# A Helical Minibinder on a YhcH/YjgK/YiaL Family Protein

The surface covered by the binder was a patch of strands and adjoining loops on a YhcH/YjgK/YiaL family protein from Sphingobacteriaceae. It mixed prolines, tyrosines and branched hydrophobic residues with charged lysines. The binder, a 63-residue miniprotein, faced it with two helices.

Target sequence: MKKIIPALIICLFVINGCKVQNESSKWFQKQPISTGLIPQVSHLTDQKEFEKQYQANKAVWDKSFEFMKNNDLEKMAPGKYPIDGENAYASITEIVDKPIEKTNWESHKKYIDLQYIISGTEKIGLAPSATATITKPYNSEKDVANYKIDDGIFDIATPKVFYLFFPSNAHRPNIMVNEEKVKKLVIKIKVAE

Starting binder: MLESMTRAELRELNAEVKELEAEVFAEWVDAAMNGADDDELDDIDRREDGLWKLYMATYQALQ

This is the structural model for those sequences.
Amino acid sequence: MKKIIPALIICLFVINGCKVQNESSKWFQKQPISTGLIPQVSHLTDQKEFEKQYQANKAVWDKSFEFMKNNDLEKMAPGKYPIDGENAYASITEIVDKPIEKTNWESHKKYIDLQYIISGTEKIGLAPSATATITKPYNSEKDVANYKIDDGIFDIATPKVFYLFFPSNAHRPNIMVNEEKVKKLVIKIKVAE
Amino acid sequence: MLESMTRAELRELNAEVKELEAEVFAEWVDAAMNGADDDELDDIDRREDGLWKLYMATYQALQ
């Protein structure tokens, strides 16, 4: 009796999630900053949170997207790069990813992750953080919490899409698809209040 | 205090700190590629973050 009702609610949210993703892609493509940006926003994006955060902190988001547009990311060396002081910065790595059993579910509170695979492929997991079992409580110095999650959604990240992970989004990055190096951009964008 | 430094001293510190930060960033990458555990990676990351923050402070002072 009671367990059937939660399943029906989950199905409704999944259907609405698909609509939100389609609207997120259309909405972002209408923003002037999207012009000339090579990757598209992932269909898994939390549309309402993206619009809210972008509008609340437009200058920082625009500088972050300009960083992606104005740099030849494939030629940039691994390292950390300034974008807008404490509000946004980038990291580029080029490493071989890990077997799934050596990867972690994580979330952040101070920063939003923009993750983009510059070259190669990576498997990335997504799940709601609110209902996940905490395995490491939030550490404010590292801006990270960790979780155990049995039933996340996984996607294959390629250079065609970028991903946004907001505080409510537990994500599991760095999952190996093959043994080749993956060149990856992570932009940290400060959460707007 | 960065406030008492000349611009030439700030440029030199900014360059030196960025070079050190890049070395520690590379140390993190090497440790990750060699299967370091989370505690070891966290120790390296803490050192890198401190250098990054000093780099950004000197960067902003030069603007």
């Amino acid at each position: 009796m009671k367990k059937i009702i939660p399943a029906l609610i989950i199905c409704l949210f999944v259907i609405n999630g698909c609509k939100v993703q389609n609207e997120s892609s259309k909405w972002f493509q209408k923003q002037p900053i999207s012009t000339g940006l090579i990757p598209q926003v992932s269909h898994l994006t939390d549309q309402k949170e993206f619009e809210k955060q972008y509008q609340a902190n437009k200058a920082v988001w625009d500088k972050s997207f300009e960083f992606m547009k104005n740099n030849d990311l494939e030629k940039m060396a691994p390292g950390k790069y300034p974008i807008d002081g404490e509000n946004a910065y980038a990291s580029i790595t080029e490493i071989v990813d890990k077997p799934i059993e050596k990867t972690n579910w994580e979330s952040h509170k101070k920063y939003i992750d923009l993750q983009y695979i510059i070259s190669g492929t990576e498997k990335i997991g997504l799940a709601p953080s609110a209902t996940a079992t905490i395995t490491k409580p939030y550490n404010s110095e590292k801006d990270v919490a960790n979780y155990k999650i049995d039933d996340g959604i996984f996607d294959i990240a390629t250079p065609k899409v970028f991903y946004l992970f907001f505080p409510s989004n537990a994500h599991r990055p760095n999952i190996m698809v093959n043994e080749e190096k993956v060149k990856k951009l992570v932009i940290k964008i400060k959460v707007a209040e | 205090m960065l406030e008492s430094m000349t611009r030439a001293e700030l440029r030199e510190l900014n360059a030196e700190v960025k070079e050190l930060e890049a070395e520690v960033f590379a140390e993190w990458v090497d440790a990750a590629m060699n299967g370091a555990d989370d505690d070891e990676l966290d120790d390296i990351d803490r050192r890198e973050d401190g250098l990054w923050k000093l780099y950004m402070a000197t960067y902003q002072a030069l603007q």

Each step made one or more substitutions in the incumbent, the best design up to that point. All structures, and all gains and losses in binding, were computed estimates rather than measurements.

## The surface around target Lys80

The first step made W52E/M56W in helix 2. Binder Trp52 had rested against target Lys80, Tyr81, Pro82 and Tyr89, and Met56 against target Pro82 and Gly85. Compared with the incumbent, the variant was predicted to bind far more weakly, and it was discarded. No reliable binding geometry emerged. Replacing a broad aromatic ring with a carboxylate probably removed important packing, although the added bulk at position 56 may also have interfered.

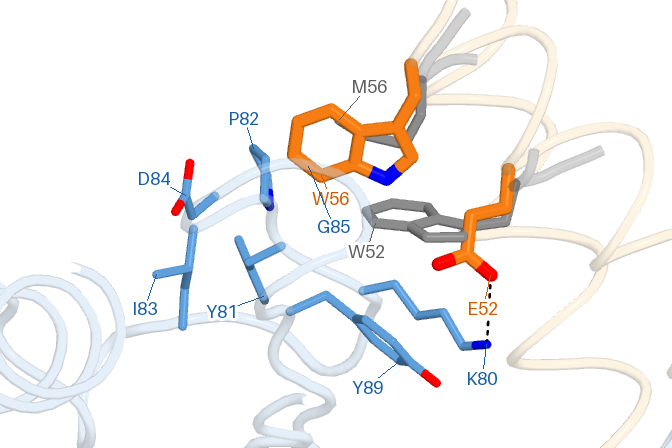
W52E/M56W beside target Lys80, Tyr81, Pro82, Gly85 and Tyr89, with old side chains in gray, new ones in orange and target residues in blue. In every panel, a dashed line is a polar contact in that particular model; some don't hold up in repeat predictions, and the text doesn't count them.

Next came E48I. Binder Glu48 had lain along target Lys80 and formed a salt bridge with it. This substitution yielded a looser predicted binder and was not kept. Isoleucine only grazed the lysine, which suggested that a hydrophobic side chain could not make up for the lost charge pairing.

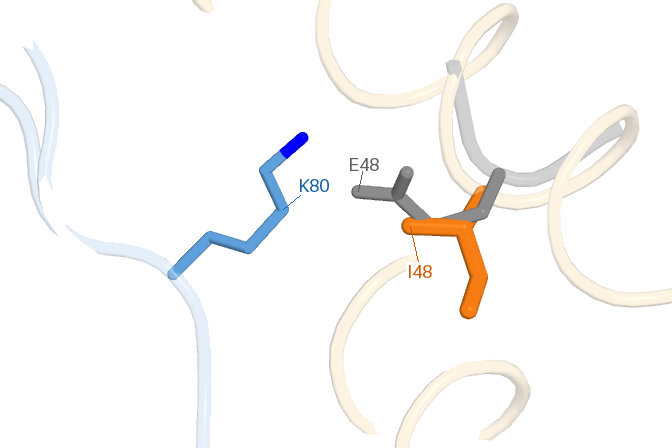
E48I beside target Lys80.

F25R/G35S/D38G/A61R followed. Binder Phe25 had packed against target Pro78, Gly79, Lys80 and Thr93, Asp38 had brushed target Asn104, and Gly35 and Ala61 had made no lasting contact. With these substitutions, predicted affinity fell steeply, and the incumbent stayed. The variant could not be placed with confidence. F25R was the likeliest cause, since it put a positive charge on a packing surface beside a lysine, but glycine at position 38 could also have destabilized helix 2.

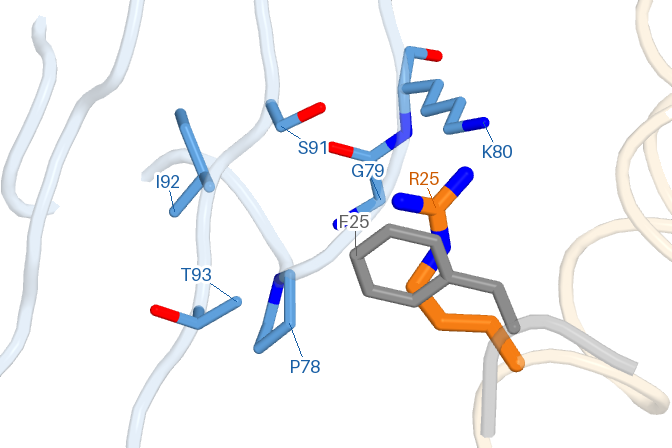
F25R near target Pro78, Gly79, Lys80 and Thr93.

D38W/E48Y/W52Y/Q60T replaced binder Glu48 and Trp52, both partners of target Lys80, along with Asp38 and Gln60, which had lightly touched target Asn104 and Gly85, respectively. Against the incumbent, the variant was expected to bind much more weakly and was rejected. It had no dependable modelled complex. Keeping an aromatic ring at position 52 was evidently not enough in a combination that also removed the acid at 48.

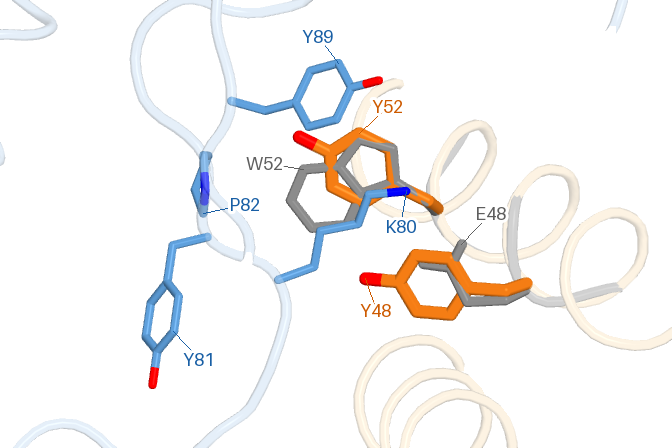
W52Y/E48Y laid onto the earlier design's pose, with target Lys80, Tyr81, Pro82 and Tyr89.

W52Q changed only the binder tryptophan that covered target Lys80, Tyr81, Pro82 and Tyr89. It yielded a far looser binder in the prediction, so Trp52 stayed. No convincing pose was found. This step isolated the position: glutamine, smaller and more polar, presumably could not replace the flat hydrophobic face of the indole ring.

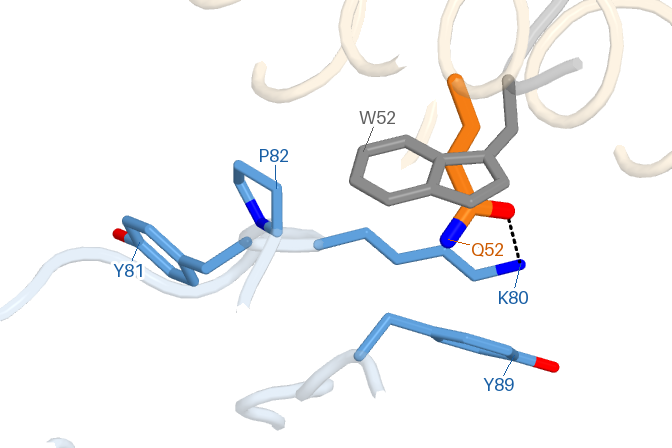
W52Q with target Lys80, Tyr81, Pro82 and Tyr89.

## The target strand through Ile95 and its neighbours

K18D/F25W/M33I/W52D altered both helices. Binder Lys18 had donated a hydrogen bond to the backbone of target Lys80, Phe25 and Trp52 had both packed against that lysine and its neighbours, and Met33 had covered target Ile95 and Val96. Where these substitutions were made, computed affinity dropped sharply, and they were set aside. The binding geometry was unresolved. Losing Trp52 may have sufficed, so the step said little about the other substitutions.

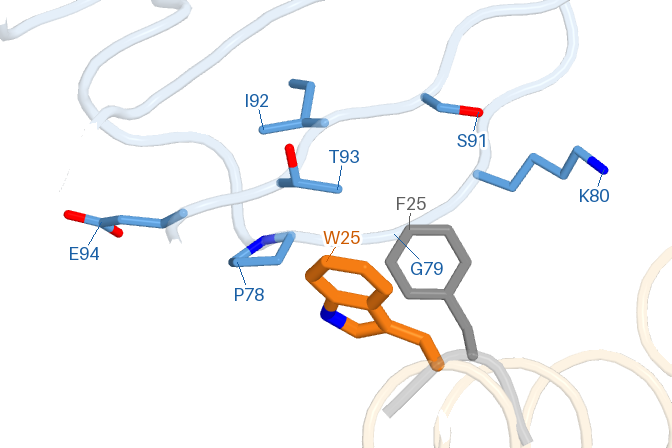
F25W laid onto the earlier design's pose, near target Pro78, Gly79, Lys80, Ile92 and Thr93.

In M33A/E40D/Q60R/A61R, the main contact at stake was that of binder Met33 with target Ile95 and Val96. Gln60 had skimmed target Gly85, while Glu40 and Ala61 had no steady partners. Relative to the incumbent, the variant was predicted to bind more weakly and was dropped. Ala33 no longer reached the target, Asp40 and Arg61 stayed clear of it, and Arg60 gained a salt bridge to target Glu86. The lost hydrophobic packing probably outweighed the new ion pair.

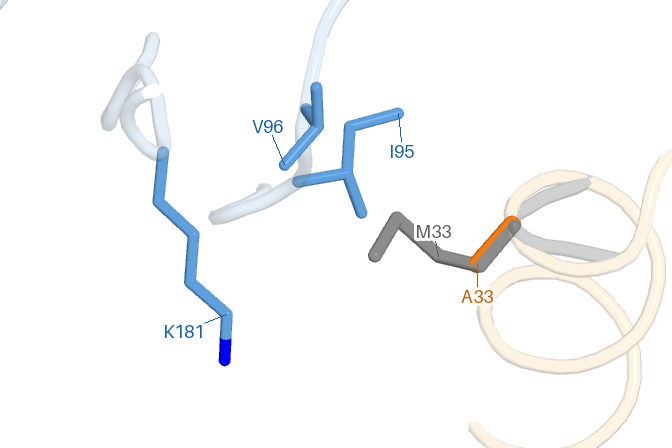
M33A near target Ile95, Val96 and Lys181.

F25K alone replaced the binder ring lying over target Pro78, Gly79, Lys80 and Thr93. It gave a much looser predicted binder, and Phe25 was retained. The model offered no trustworthy placement. A flexible, charged chain was probably a poor substitute for a flat ring, which can lie close against the backbone at a glycine, and target Lys80 may also have repelled it.

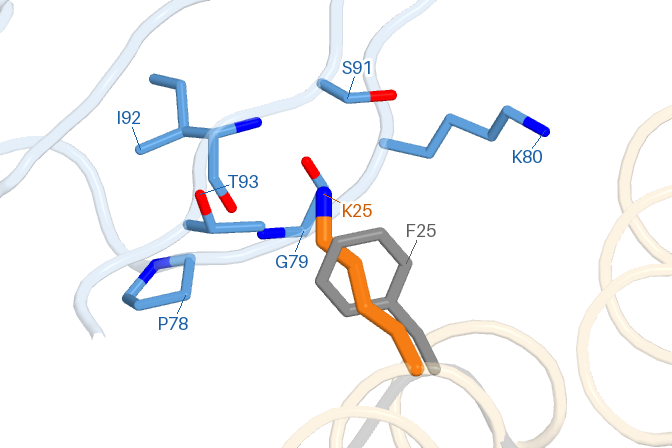
F25K laid onto the earlier design's pose, with target Pro78, Gly79, Lys80 and Thr93.

V29E changed a helix 1 valine that had made only glancing contact with target Ile95. With this substitution, predicted affinity climbed steeply, and the variant became the incumbent. Binder Glu29 formed a hydrogen bond to the backbone of target Glu94 and packed against Ile95. The longer side chain apparently did two jobs, its methylene groups meeting the isoleucine while its carboxylate reached the main chain. An acid could suit a site beside another acid because its partner was the backbone.

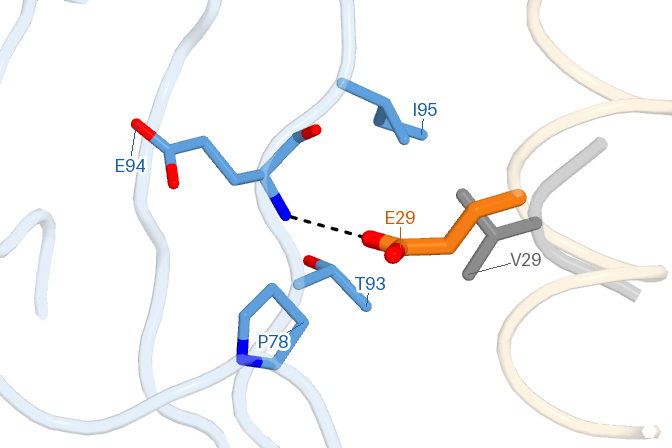
V29E with target Pro78, Thr93, Glu94 and Ile95.

## The surface between target Pro78 and Pro82 and its flanks

K18R/F25D/D42S/M56R came next. Binder Lys18 had bonded to the target Lys80 backbone, and Phe25 had covered target Pro78, Gly79, Ile92 and Thr93. Asp42 had paired with target Lys142, and Met56 had met target Pro82 and Gly85. Set against the incumbent, the variant was computed to bind far more weakly and was discarded. No credible complex resulted. A charge again displaced the ring at position 25, a plausible cause, though the removal of the Asp42 salt bridge or either new arginine could have contributed.

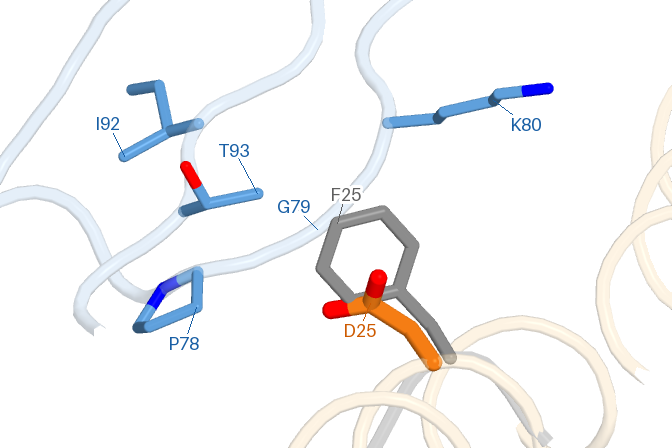
F25D laid onto the earlier design's pose, with target Pro78, Gly79, Lys80, Ile92 and Thr93.

Y55F/Y59K replaced two helix 2 tyrosines. Tyr55 had just reached target Pro82, and Tyr59 had made no persistent contact. The pair yielded a tighter predicted binder and was carried forward. Lys59 now packed against target Pro82, whereas Phe55 had no steady partner. The hydrocarbon part of the lysine may have supplied useful packing on the proline ring, but neither substitution was tested alone.

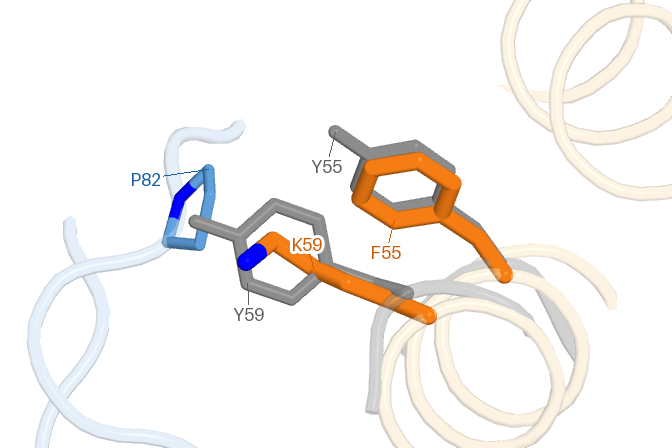
Y59K/Y55F beside target Pro82.

W28V/E29R changed two binder residues that had both leaned on target Ile95. Glu29 had also touched target Pro78 and bonded to the Glu94 backbone. Here modelled affinity fell a long way, and the incumbent held. Arg29 still met Ile95 but lacked the hydrogen bond, and Val28 lost contact. Elsewhere, binder Phe25 lost its packing with target Pro78 and Ile92, as did Glu48 with target Lys80. A new salt bridge from Asp38 to target Lys136 and packing of Phe55 against target Pro82 did not compensate. These scattered changes suggested that the binder had shifted once its hold on the strand loosened.

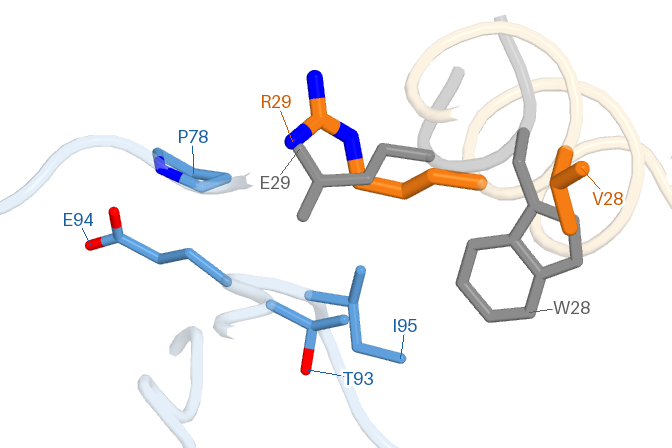
E29R/W28V with target Pro78, Thr93, Glu94 and Ile95.

E21D/F25Y shortened binder Glu21, which had grazed target Lys80, and added a hydroxyl to Phe25, which had covered target Pro78, Gly79, Lys80, Ile92 and Thr93. Versus the incumbent, the variant was predicted to bind much more weakly and was rejected. Tyr25 kept that packing and added a hydrogen bond to the target Ile92 backbone, while Asp21 still grazed Lys80. A salt bridge between binder Arg46 and target Glu141 disappeared, but the contacts did not readily explain so large a loss.

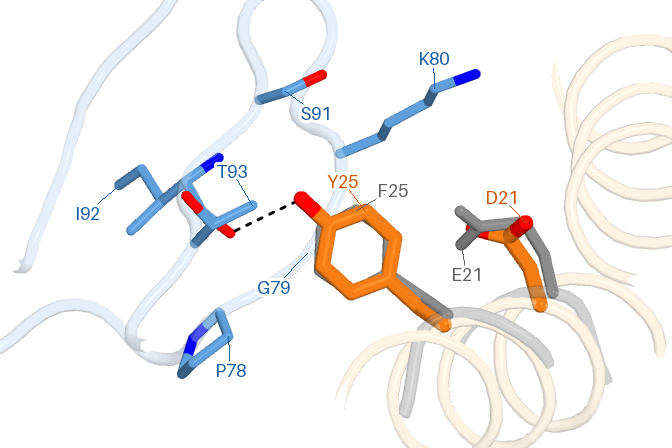
F25Y/E21D near target Pro78, Gly79, Lys80, Ile92 and Thr93.

F25I/E29V/M33V/E48D involved the same Phe25 contacts, together with the bond from binder Glu29 to the target Glu94 backbone, the packing of Met33 against target Ile95 and Val96, and the Glu48 salt bridge to target Lys80. The combination yielded a far looser computed binder and was not adopted. Its position on the target was uncertain. Every replacement had a shorter reach, so several contacts probably failed together, and E29V undid an earlier gain.

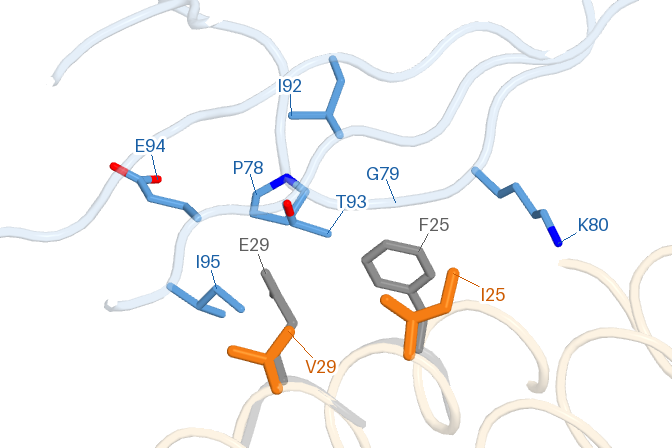
F25I/E29V laid onto the earlier design's pose, with target Pro78, Gly79, Lys80, Glu94 and Ile95.

## The charged contacts and the edges of the site

E21D/F25L/D42L/W52Y replaced binder Phe25 and Trp52, both packed around target Lys80, as well as Glu21, which had brushed that lysine, and Asp42, the partner of target Lys142. With these substitutions, expected affinity dropped heavily, leaving the incumbent in place. No reliable arrangement was obtained. Leucine and tyrosine preserved the general character of the residues they replaced, so size and shape may have mattered, although the lost ion pair confounded that reading.

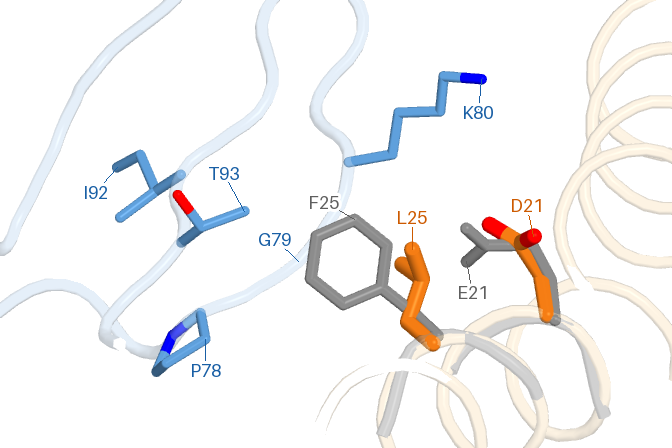
F25L/E21D laid onto the earlier design's pose, with target Pro78, Gly79, Lys80, Ile92 and Thr93.

L41Q/R46K lay in helix 2, where Leu41 had lightly touched target Lys98 and Arg46 had formed a salt bridge with target Glu141. Compared with the incumbent, the variant was modelled as binding far more weakly and was set aside. Gln41 kept the faint contact, but Lys46 scarcely reached Glu141. Binder Lys18 also lost its hydrogen bond to target Lys80, and Phe25 its packing with target Ile92. Lysine may have lacked arginine's reach, or Leu41 may have supported the binder's own fold. The local contacts alone did not account for the size of the effect.

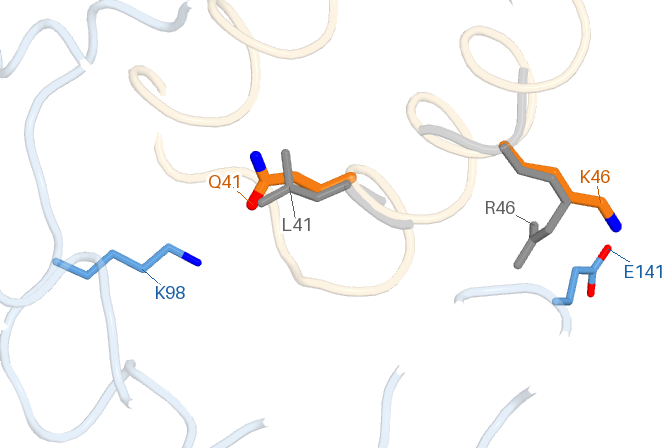
R46K/L41Q with target Lys98 and Glu141.

E48R reversed the charge of the binder glutamate that lay against target Lys80 and paired with it. This yielded a much looser predicted binder, and Glu48 remained. The variant had no well-defined pose. Taken with E48I, the result suggested an electrostatic explanation: removing the acid forfeited an attraction, and a positive charge added repulsion.

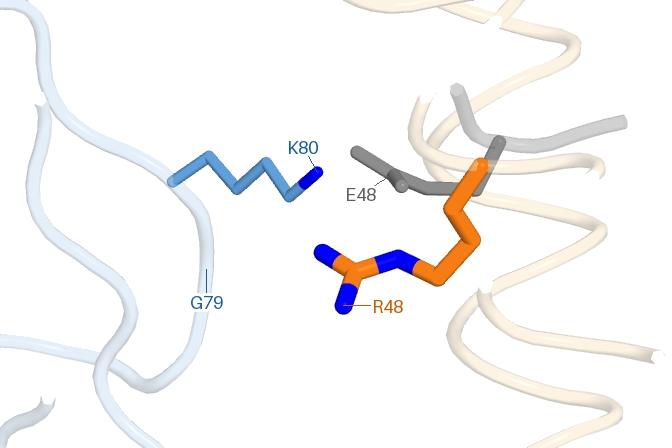
E48R beside target Gly79 and Lys80.

In E23Q/N34A/M56I/Q60K, only binder Met56 had made steady contacts, with target Pro82 and Gly85. Where these substitutions were made, predicted affinity rose, and the variant became the incumbent. Ile56 touched only Gly85, while binder Phe55 now packed against Pro82. Gln23, Ala34 and Lys60 stayed off the target, and Glu29 lost its contact with target Pro78. Repacking around Pro82, greater helix stability or a less negative overall charge might have helped, but no single substitution could be credited.

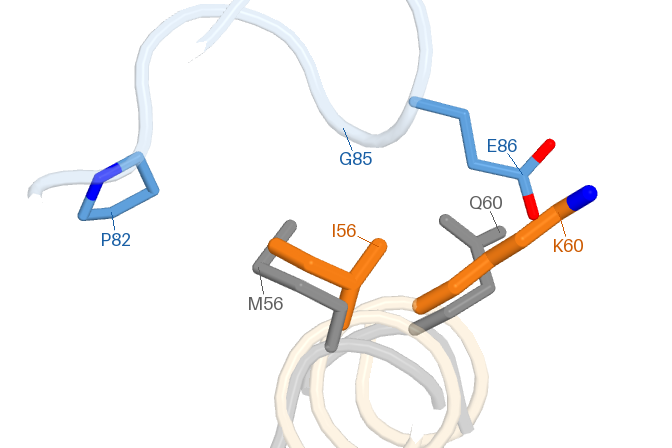
M56I/Q60K near target Pro82, Gly85 and Glu86.

## The whole interface

The best design carried E23Q/V29E/N34A/Y55F/M56I/Y59K/Q60K. It was predicted to bind far more tightly than the starting binder, with a confidently modelled interface.

Final binder: MLESMTRAELRELNAEVKELEAQVFAEWEDAAMAGADDDELDDIDRREDGLWKLFIATKKALQ

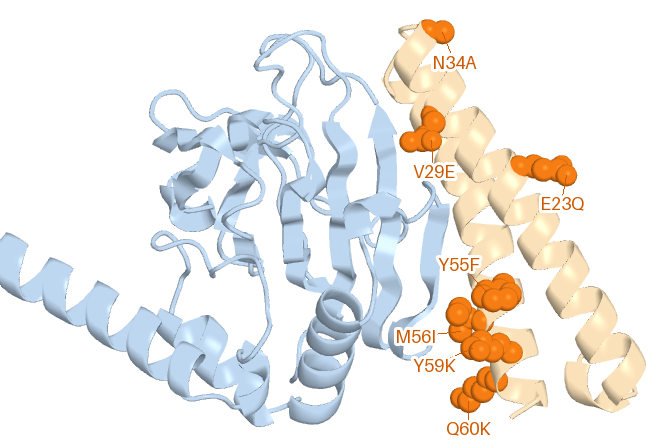
The whole final complex, with the target in pale blue, the binder in pale orange and side chains that differ from the start as orange spheres.

The predictions favored a binder with two aromatic anchors: Phe25 over target Pro78, Gly79, Lys80, Ile92 and Thr93, and Trp52 against target Lys80, Tyr81, Pro82 and Tyr89. They also favored glutamate at binder position 48, to pair with target Lys80, and at position 29, to reach the target Glu94 backbone. Single substitutions supported each of these choices.

The evidence for the surrounding positions came from combined substitutions and was less direct. It favored large hydrophobic side chains at binder positions 28 and 33 over target Ile95, retention of Leu41 and Arg46, and Phe55, Ile56 and Lys59 around target Pro82 and Gly85. In the final model, polar links completed the interface, from binder Lys18 to the target Lys80 backbone, Asp38 to target Lys98 and Asn104, and Asp42 to target Lys142.

The predictions disfavored charged or polar replacements for either aromatic anchor, loss or reversal of the charge at position 48, and shorter side chains facing target Ile95. Even conservative exchanges at the anchors fared poorly in the combinations tried, and a new salt bridge at the edge did not repay the loss of hydrophobic packing along the strand.